Client: What are the two sequences?

Consultant: The target is a bacterial acyl carrier protein: MDSKLQKIFAETIGISIDKIADDLKYSSIPEWDSITHMTLIAVIEQEFDIMIDAEDVIDMNSFAKAKEIVAKYMD

The starting binder is a nanobody of 119 residues: EVQLVESGGGLVQPGGSLRLSCAASGFTFSSYWMSWVRQAPGKGLEWVSYIRTSGNKTNYADSVKGRFTISRDNSKNTLYLQMNSLRAEDTASYYCARIDLRAARIDVWGQGTLVTVSS

The two are predicted to dock like this:
Amino acid sequence: MDSKLQKIFAETIGISIDKIADDLKYSSIPEWDSITHMTLIAVIEQEFDIMIDAEDVIDMNSFAKAKEIVAKYMD
Amino acid sequence: EVQLVESGGGLVQPGGSLRLSCAASGFTFSSYWMSWVRQAPGKGLEWVSYIRTSGNKTNYADSVKGRFTISRDNSKNTLYLQMNSLRAEDTASYYCARIDLRAARIDVWGQGTLVTVSS
Repeated sequence: MDSKLQKIFAETIGISIDKIADDLKYSSIPEWDSITHMTLIAVIEQEFDIMIDAEDVIDMNSFAKAKEIVAKYMD
Repeated sequence: EVQLVESGGGLVQPGGSLRLSCAASGFTFSSYWMSWVRQAPGKGLEWVSYIRTSGNKTNYADSVKGRFTISRDNSKNTLYLQMNSLRAEDTASYYCARIDLRAARIDVWGQGTLVTVSS
């Protein structure tokens, strides 16, 4: 789950996978902006076959938070 | 040729409403997630909303939630954005966008339609 999510982040944001760490935060790098955030949510929903609630879309502001949120919907 | 053509923009007073349309052609519209993105003068791009293929799931940016409604009519190949309770900060060019989930990006953009909210 974590490595699949890390790959999605790297491909969607367009940065090296080794930069996808728990402390990576929304808007801390110019590549993770409003557009890539929306795309990231859409790709996550498709790849994990889940429907993320609006509150969690807003709250997904770091890679660490993304892992927590996705795990919540997986089981 | 894959095309997205927006319409419905204009000048509106604060508190007013507008409905934007996006006519899609050259691809199987019902197979794609679609989105609205806006750009305020002198600012970066801001996603507004997206909608899944059937319209069964939508998501919104916090700044527009409760005021804007995204919808689609797959029989007419048309995407819509209903904008209510408009504010000056909603002034922007609004772009219709097709999401390529396999490539993890927006791959087709419209030319945009300008919405100006001013008294």

Client: Where does the nanobody sit?

Consultant: Mostly on the target's helices, around Ile35, Met38, Ala42 and Glu45, and on the loop from Ile50 to Ile52. It uses all three CDRs and part of its framework. Numbering is sequential along each chain, with no antibody scheme. The structures and the effect of every edit are inferred from a model's predictions, and none is measured. Each step is compared with the working design, the best one so far.

Client: What does Y50L do?

Consultant: Predicted affinity decreases. The binder's Tyr50, in CDR2, lies against the target's Met38, Ile41 and Ala42 and hydrogen-bonds to Glu45. With leucine, the model finds no reliable pose. Leucine is hydrophobic, but it lacks the flat ring and hydroxyl that probably let tyrosine serve both nonpolar and charged neighbours.

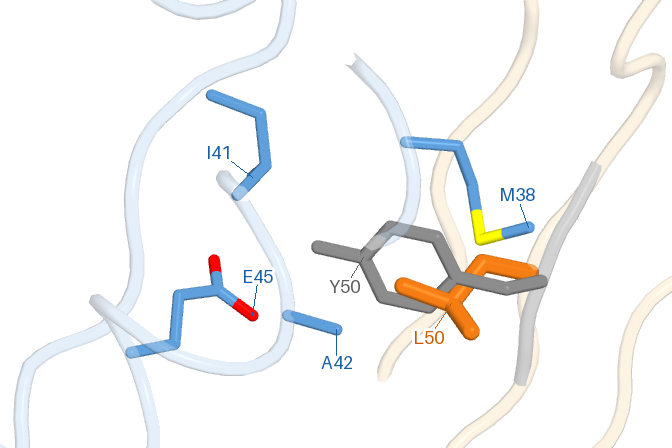
Y50L is laid onto the earlier design's pose, with the old side chain gray, the new one orange, and the target's Met38, Ile41, Ala42 and Glu45 blue. Throughout, dashed lines are the polar contacts of just the one model drawn; only those that persist from model to model count as bonds in the text.

Client: And A104D?

Consultant: It scores below the working design. Ala104, in CDR3, rests on the target's Thr12, and the aspartate variant cannot be placed with confidence. A charge may be costly to bury here, particularly with the target's acidic Glu11 nearby.

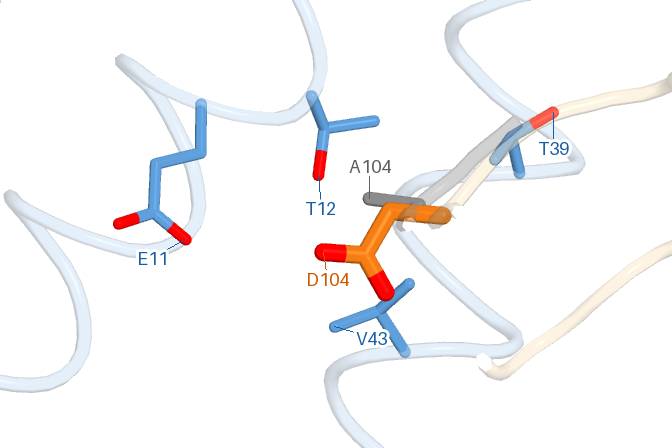
A104D is shown with the target's Glu11, Thr12, Thr39 and Val43.

Client: What about N59P?

Consultant: The nanobody is less likely to bind, by the model. Asn59, in CDR2, only grazes the target's Ile41, Glu45, Ile52, Ala54 and Val57, yet proline leaves the pose uncertain. It removes a polar side chain and constrains the backbone, and either could matter.

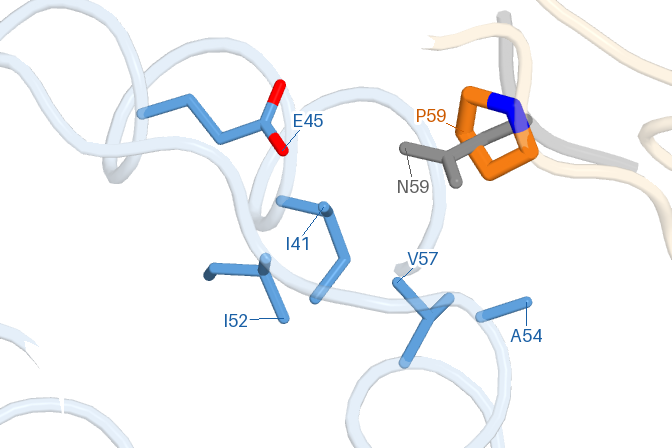
N59P is laid onto the earlier design's pose beside the target's Ile41, Glu45, Ile52, Ala54 and Val57.

Client: How does D100N/R102T fare?

Consultant: Predicted affinity increases greatly, and this becomes the working design. Neither CDR3 position has a lasting contact with the target before or after, so the contacts don't explain the gain. Replacing two opposite charges with neutral polar groups might alter the loop's preferred shape. The edits come together, so neither can be credited alone.

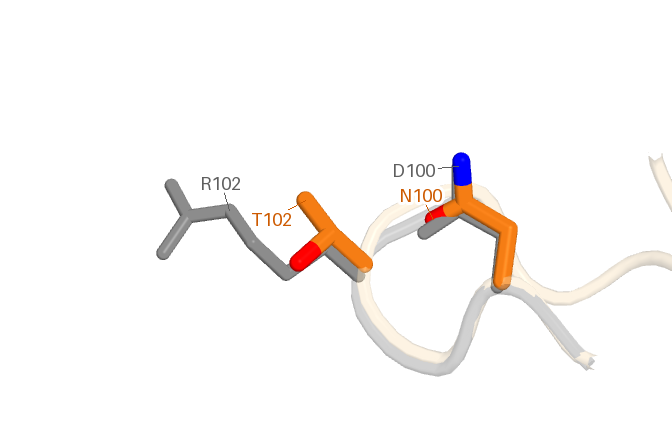
D100N/R102T is shown with no target residue close enough to draw.

Client: What happens with Y50F/K57F?

Consultant: It scores far below the new working design. Phenylalanine keeps Tyr50's ring but lacks the hydroxyl that bonds to the target's Glu45. The binder's Lys57, also in CDR2, forms a salt bridge with that glutamate, leans on Met51 and hydrogen-bonds to the backbone of Ile52. No dependable pose remains. Removing two partners of Glu45 is a plausible cause, though their shares can't be separated.

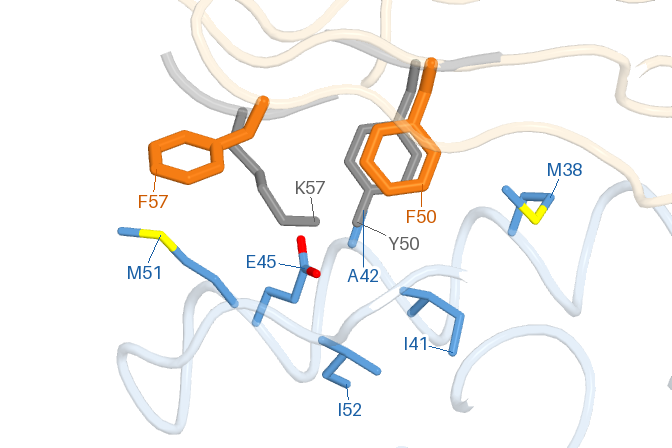
Y50F/K57F is shown with the target's Met38, Ile41, Ala42, Glu45, Met51 and Ile52.

Client: And R52Y?

Consultant: Predicted affinity decreases sharply. The binder's Arg52, in CDR2, lies along the target's Glu45, forms a salt bridge with it and hydrogen-bonds to the backbone of Ile50. With tyrosine, the model cannot settle on a complex. Arginine's charged tip can donate several hydrogen bonds at once, which a single neutral hydroxyl presumably cannot replace.

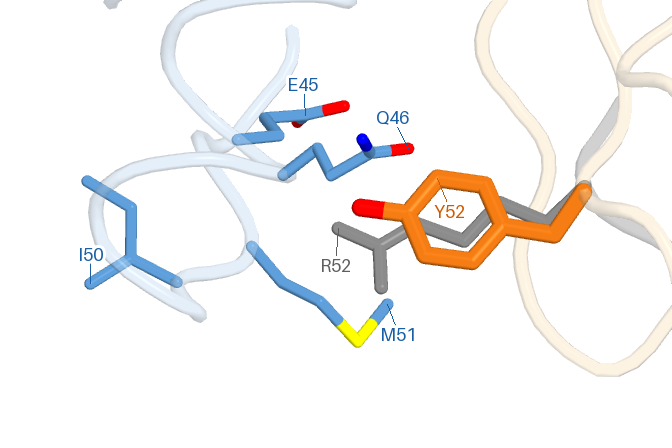
R52Y is shown with the target's Glu45, Gln46, Ile50 and Met51.

Client: What does T58A do?

Consultant: The design is more likely to bind, by the model, so Ala58 is carried forward with Asn100 and Thr102. Neither threonine nor alanine at this CDR2 position keeps a contact with the target. It lies between the binder's Lys57 and Asn59, so an indirect effect on them is conceivable, but the contacts offer no explanation.

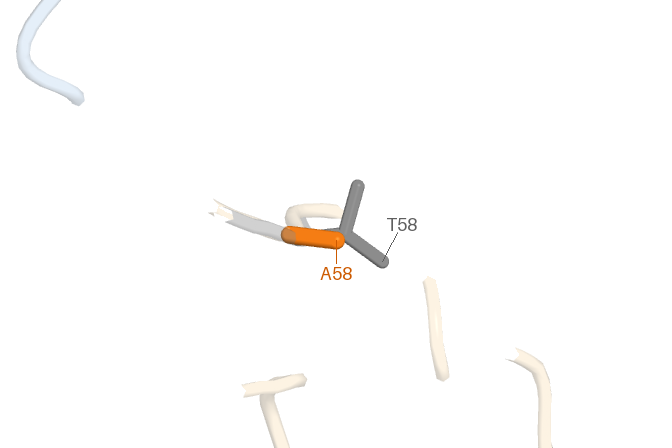
T58A is shown with no target residue near enough to draw.

Client: How about Y50N?

Consultant: It scores far below the working design. Asn50 still touches the target's Met38, but loses tyrosine's contacts with Ile41 and Ala42 and its hydrogen bond to Glu45. The binder's Trp33 also parts from the target's Gln46, and its Ile106 from the target's Ile35. Asparagine seems too short to span the site, so polarity alone is no substitute.

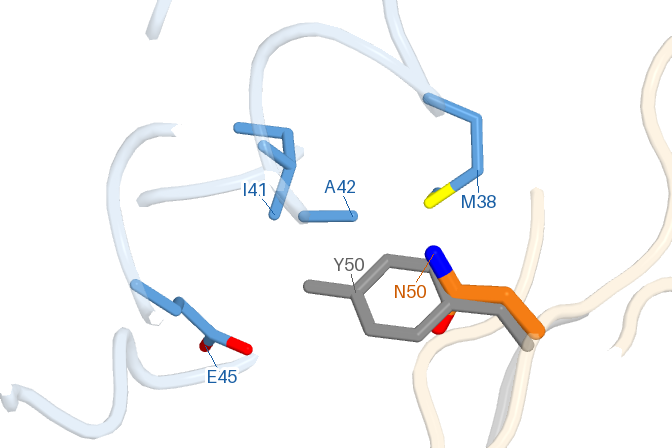
Y50N is shown with the target's Met38, Ile41, Ala42 and Glu45.

Client: What comes of W33L?

Consultant: A large decrease in predicted affinity. Trp33, in CDR1, covers the target's Ala42, Glu45 and Gln46, whereas the leucine variant has no trustworthy pose. Alanine's tiny side chain leaves room for a broad ring to lie against the helix, and leucine probably cannot cover the same area.

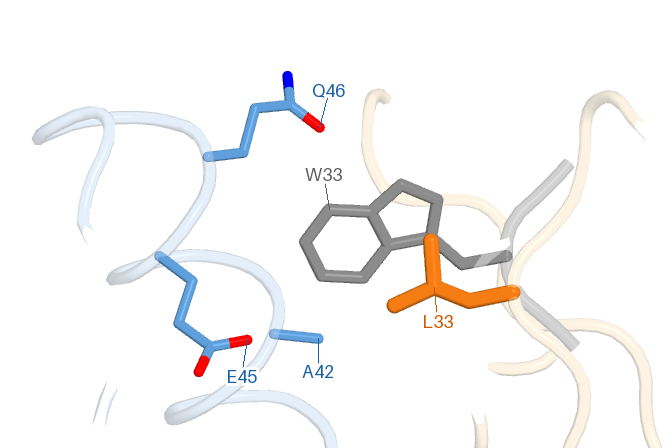
W33L is shown with the target's Ala42, Glu45 and Gln46.

Client: And R52Y/R105G?

Consultant: By the model, the pair is far less likely to bind, and its placement is uncertain. It gives up Arg52's salt bridge to the target's Glu45, its bond to the Ile50 backbone and its contact with Met51. Arg105, in CDR3, only brushes the target's Thr39. R52Y was already very costly alone, so this says little about Gly105, except that it provides no rescue.

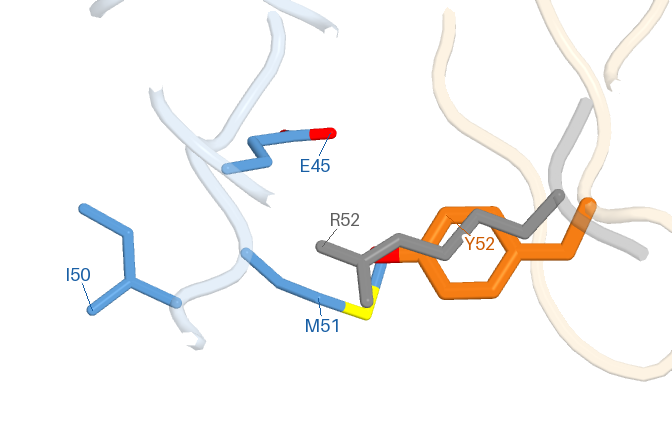
The R52Y edit is shown with the target's Glu45, Ile50 and Met51.

Client: What about N59V?

Consultant: Predicted affinity decreases steeply. In the current working design, the binder's Asn59 hydrogen-bonds to the target's Glu45. Valine is similar in size but its side chain cannot make that bond, and the model loses confidence in the pose. The amide probably matters here, which would fit the proline result too.

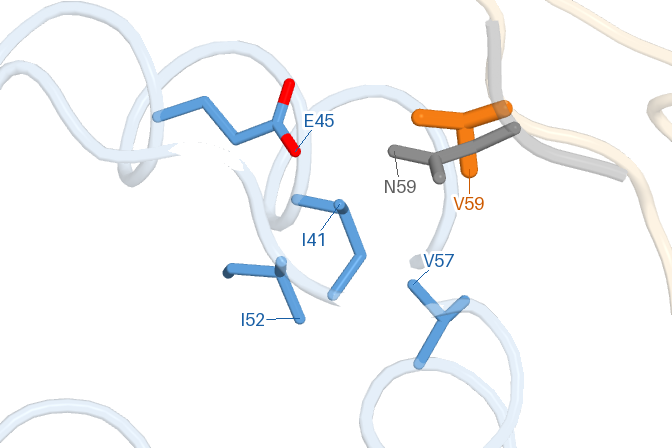
N59V is shown with the target's Ile41, Glu45, Ile52 and Val57.

Client: How does Y50H/N59Y fare?

Consultant: It scores far below the working design, with no convincing pose. Both original residues hydrogen-bond to the target's Glu45. Their replacements can donate hydrogen bonds too, but histidine is shorter than tyrosine, and tyrosine much bulkier than asparagine. The donors may be misplaced, though either edit could be responsible.

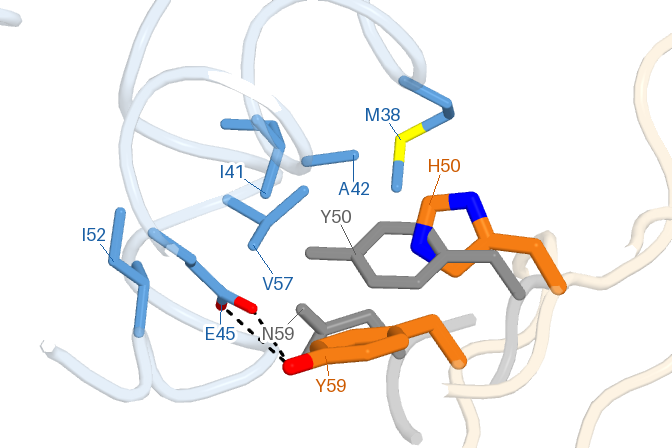
Y50H/N59Y is shown with the target's Met38, Ile41, Ala42, Glu45, Ile52 and Val57.

Client: And K57L?

Consultant: The model makes binding much less likely and cannot place the nanobody reliably. Leucine could in principle lie against the target's Met51 as lysine does, but it has no charged amine to pair with Glu45. A hydrophobic side chain alone appears insufficient here.

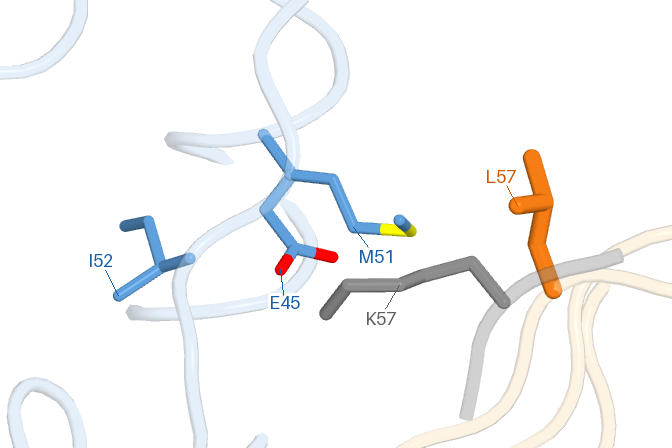
K57L is shown with the target's Glu45, Met51 and Ile52.

Client: What does N56P do?

Consultant: Predicted affinity decreases a great deal. Asn56, in CDR2, just skims the target's Met51, and proline makes no lasting contact. Next door, Lys57 loses both its salt bridge to the target's Glu45 and its bond to the Ile52 backbone. The binder's Asn59 gains a bond to that backbone, while its Ile106 leaves the target's Ile35. Proline likely reshapes the loop and displaces its neighbours.

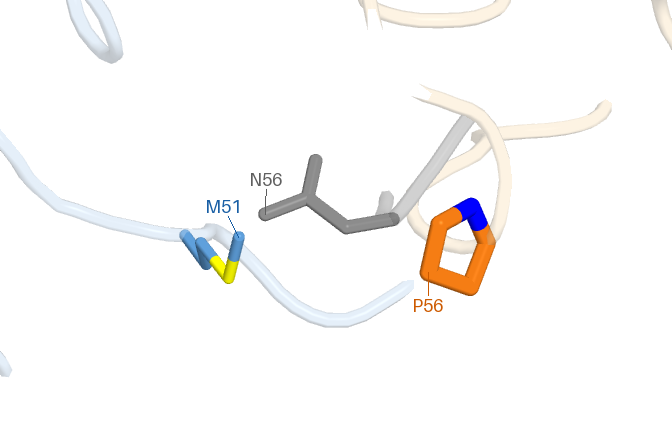
N56P is shown with the target's Met51.

Client: What happens with Y50F/N59S?

Consultant: It scores well below the working design, and the pose is again in doubt. Phenylalanine cannot supply Tyr50's hydrogen bond to the target's Glu45, and serine may be too short to supply Asn59's. That fits a need for donors around the glutamate, but Y50F has not appeared alone, so the hydroxyl's own value is unresolved.

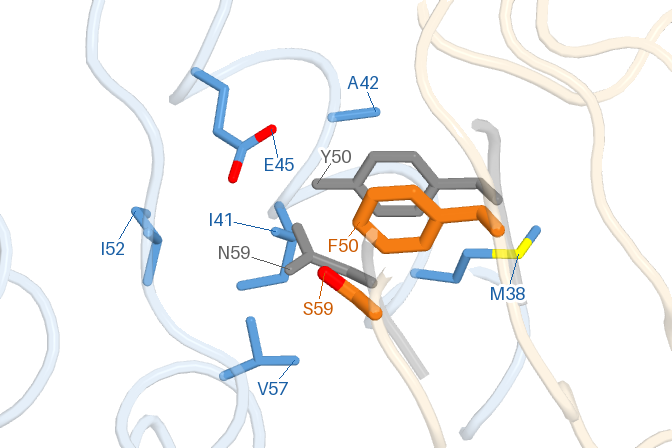
Y50F/N59S is shown with the target's Met38, Ile41, Ala42, Glu45, Ile52 and Val57.

Client: And L101S?

Consultant: There is a large decrease in predicted affinity. Leu101, in CDR3, nestles against the target's Ala42, Val43 and Gln46, and serine yields no credible pose. Being small and polar, it probably leaves this largely hydrophobic patch uncovered.

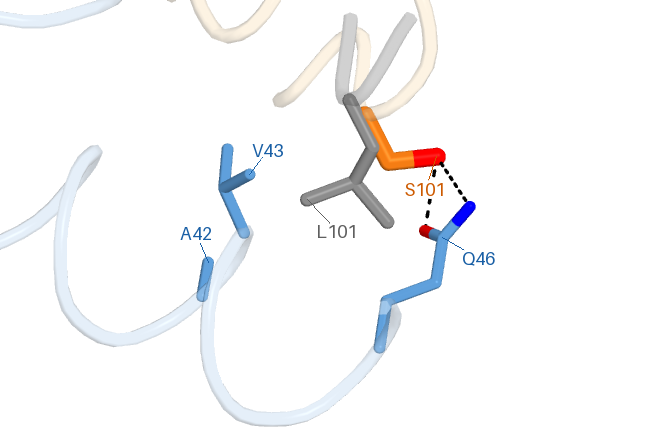
L101S is shown with the target's Ala42, Val43 and Gln46.

Client: How about K57R?

Consultant: It is far less likely to bind, by the model. Arginine keeps lysine's contacts with the target's Glu45, Met51 and Ile52 backbone. The losses come elsewhere: the binder's Ser35, Trp47 and Ile106 separate from the target's Met38, Val57 and Ile35, respectively. The bulkier tip may shift the whole nanobody, so preserving charge and local contacts is apparently not enough.

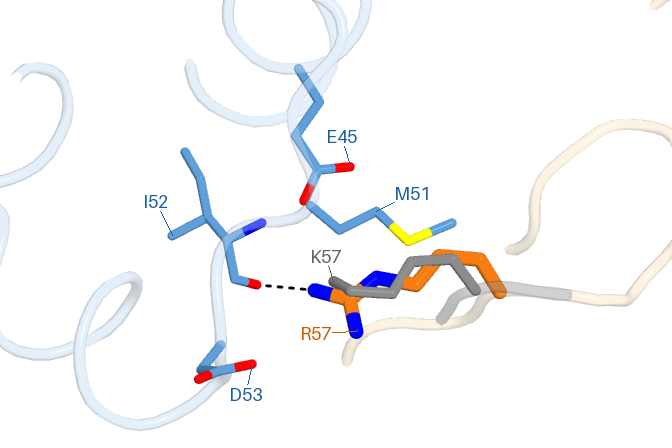
K57R is shown with the target's Glu45, Met51, Ile52 and Asp53.

Client: What does I106V do?

Consultant: Predicted affinity increases, and the edit is kept. Ile106, in CDR3, presses on the target's Ile35 and Met38, while valine only grazes those two and Thr39. However, the binder's Ile99 now meets Met38, and its framework Trp109 meets Ile35. Trimming one carbon may let these neighbours settle closer to the helix.

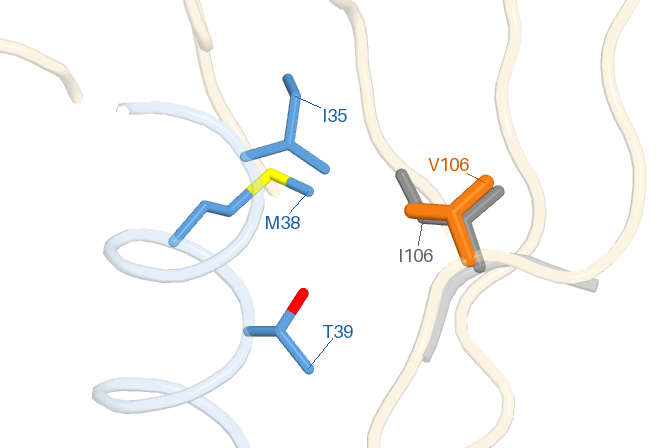
I106V is shown with the target's Ile35, Met38 and Thr39.

Client: Which design is best overall?

Consultant: The one carrying T58A/D100N/R102T/I106V. It scores far above the start and has a confidently predicted interface, though whether it really binds is unknown.

Its sequence is: EVQLVESGGGLVQPGGSLRLSCAASGFTFSSYWMSWVRQAPGKGLEWVSYIRTSGNKANYADSVKGRFTISRDNSKNTLYLQMNSLRAEDTASYYCARINLTAARVDVWGQGTLVTVSS

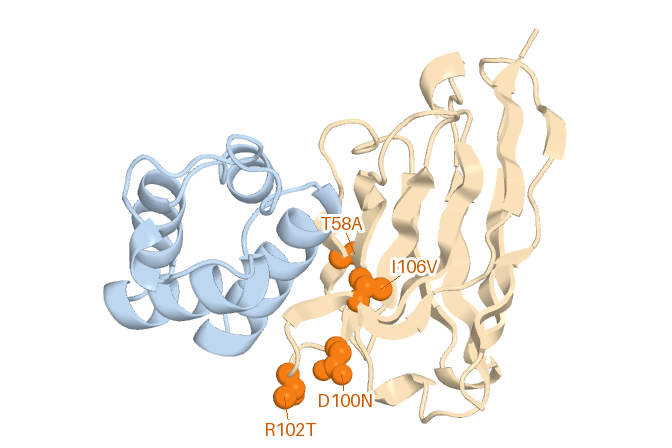
The whole final complex is shown with the target pale blue, the binder pale orange, and the side chains that differ from the start as orange spheres.

Client: So what does this target want from a binder?

Consultant: The predictions favor surrounding the target's Glu45 with precisely placed charges and hydrogen-bond donors: the binder's Tyr50, Arg52, Lys57 and Asn59. Arg52 and Lys57 also bond to the backbone of the target's Ile50 to Ile52 loop.

They also favor hydrophobic cover on the helix, with the binder's broad Trp33 and its Leu101 around the target's Ala42, and Tyr50's ring over Met38 and Ile41. The binder's Trp47 and Ile99 add to the cover on Met38, and its Val37, Leu45 and Trp109 meet the target's Ile35, though those positions are untested. Small nonpolar residues suit binder positions 104 and 106, and away from the contacts the model prefers Ala58 and the neutral Asn100/Thr102 pair.

The predictions argue against shrinking Trp33, Tyr50 or Leu101, removing partners of the target's Glu45, putting proline at binder position 56 or 59, or placing aspartate at 104. Even arginine for Lys57 is disfavored, so shape seems to count alongside charge.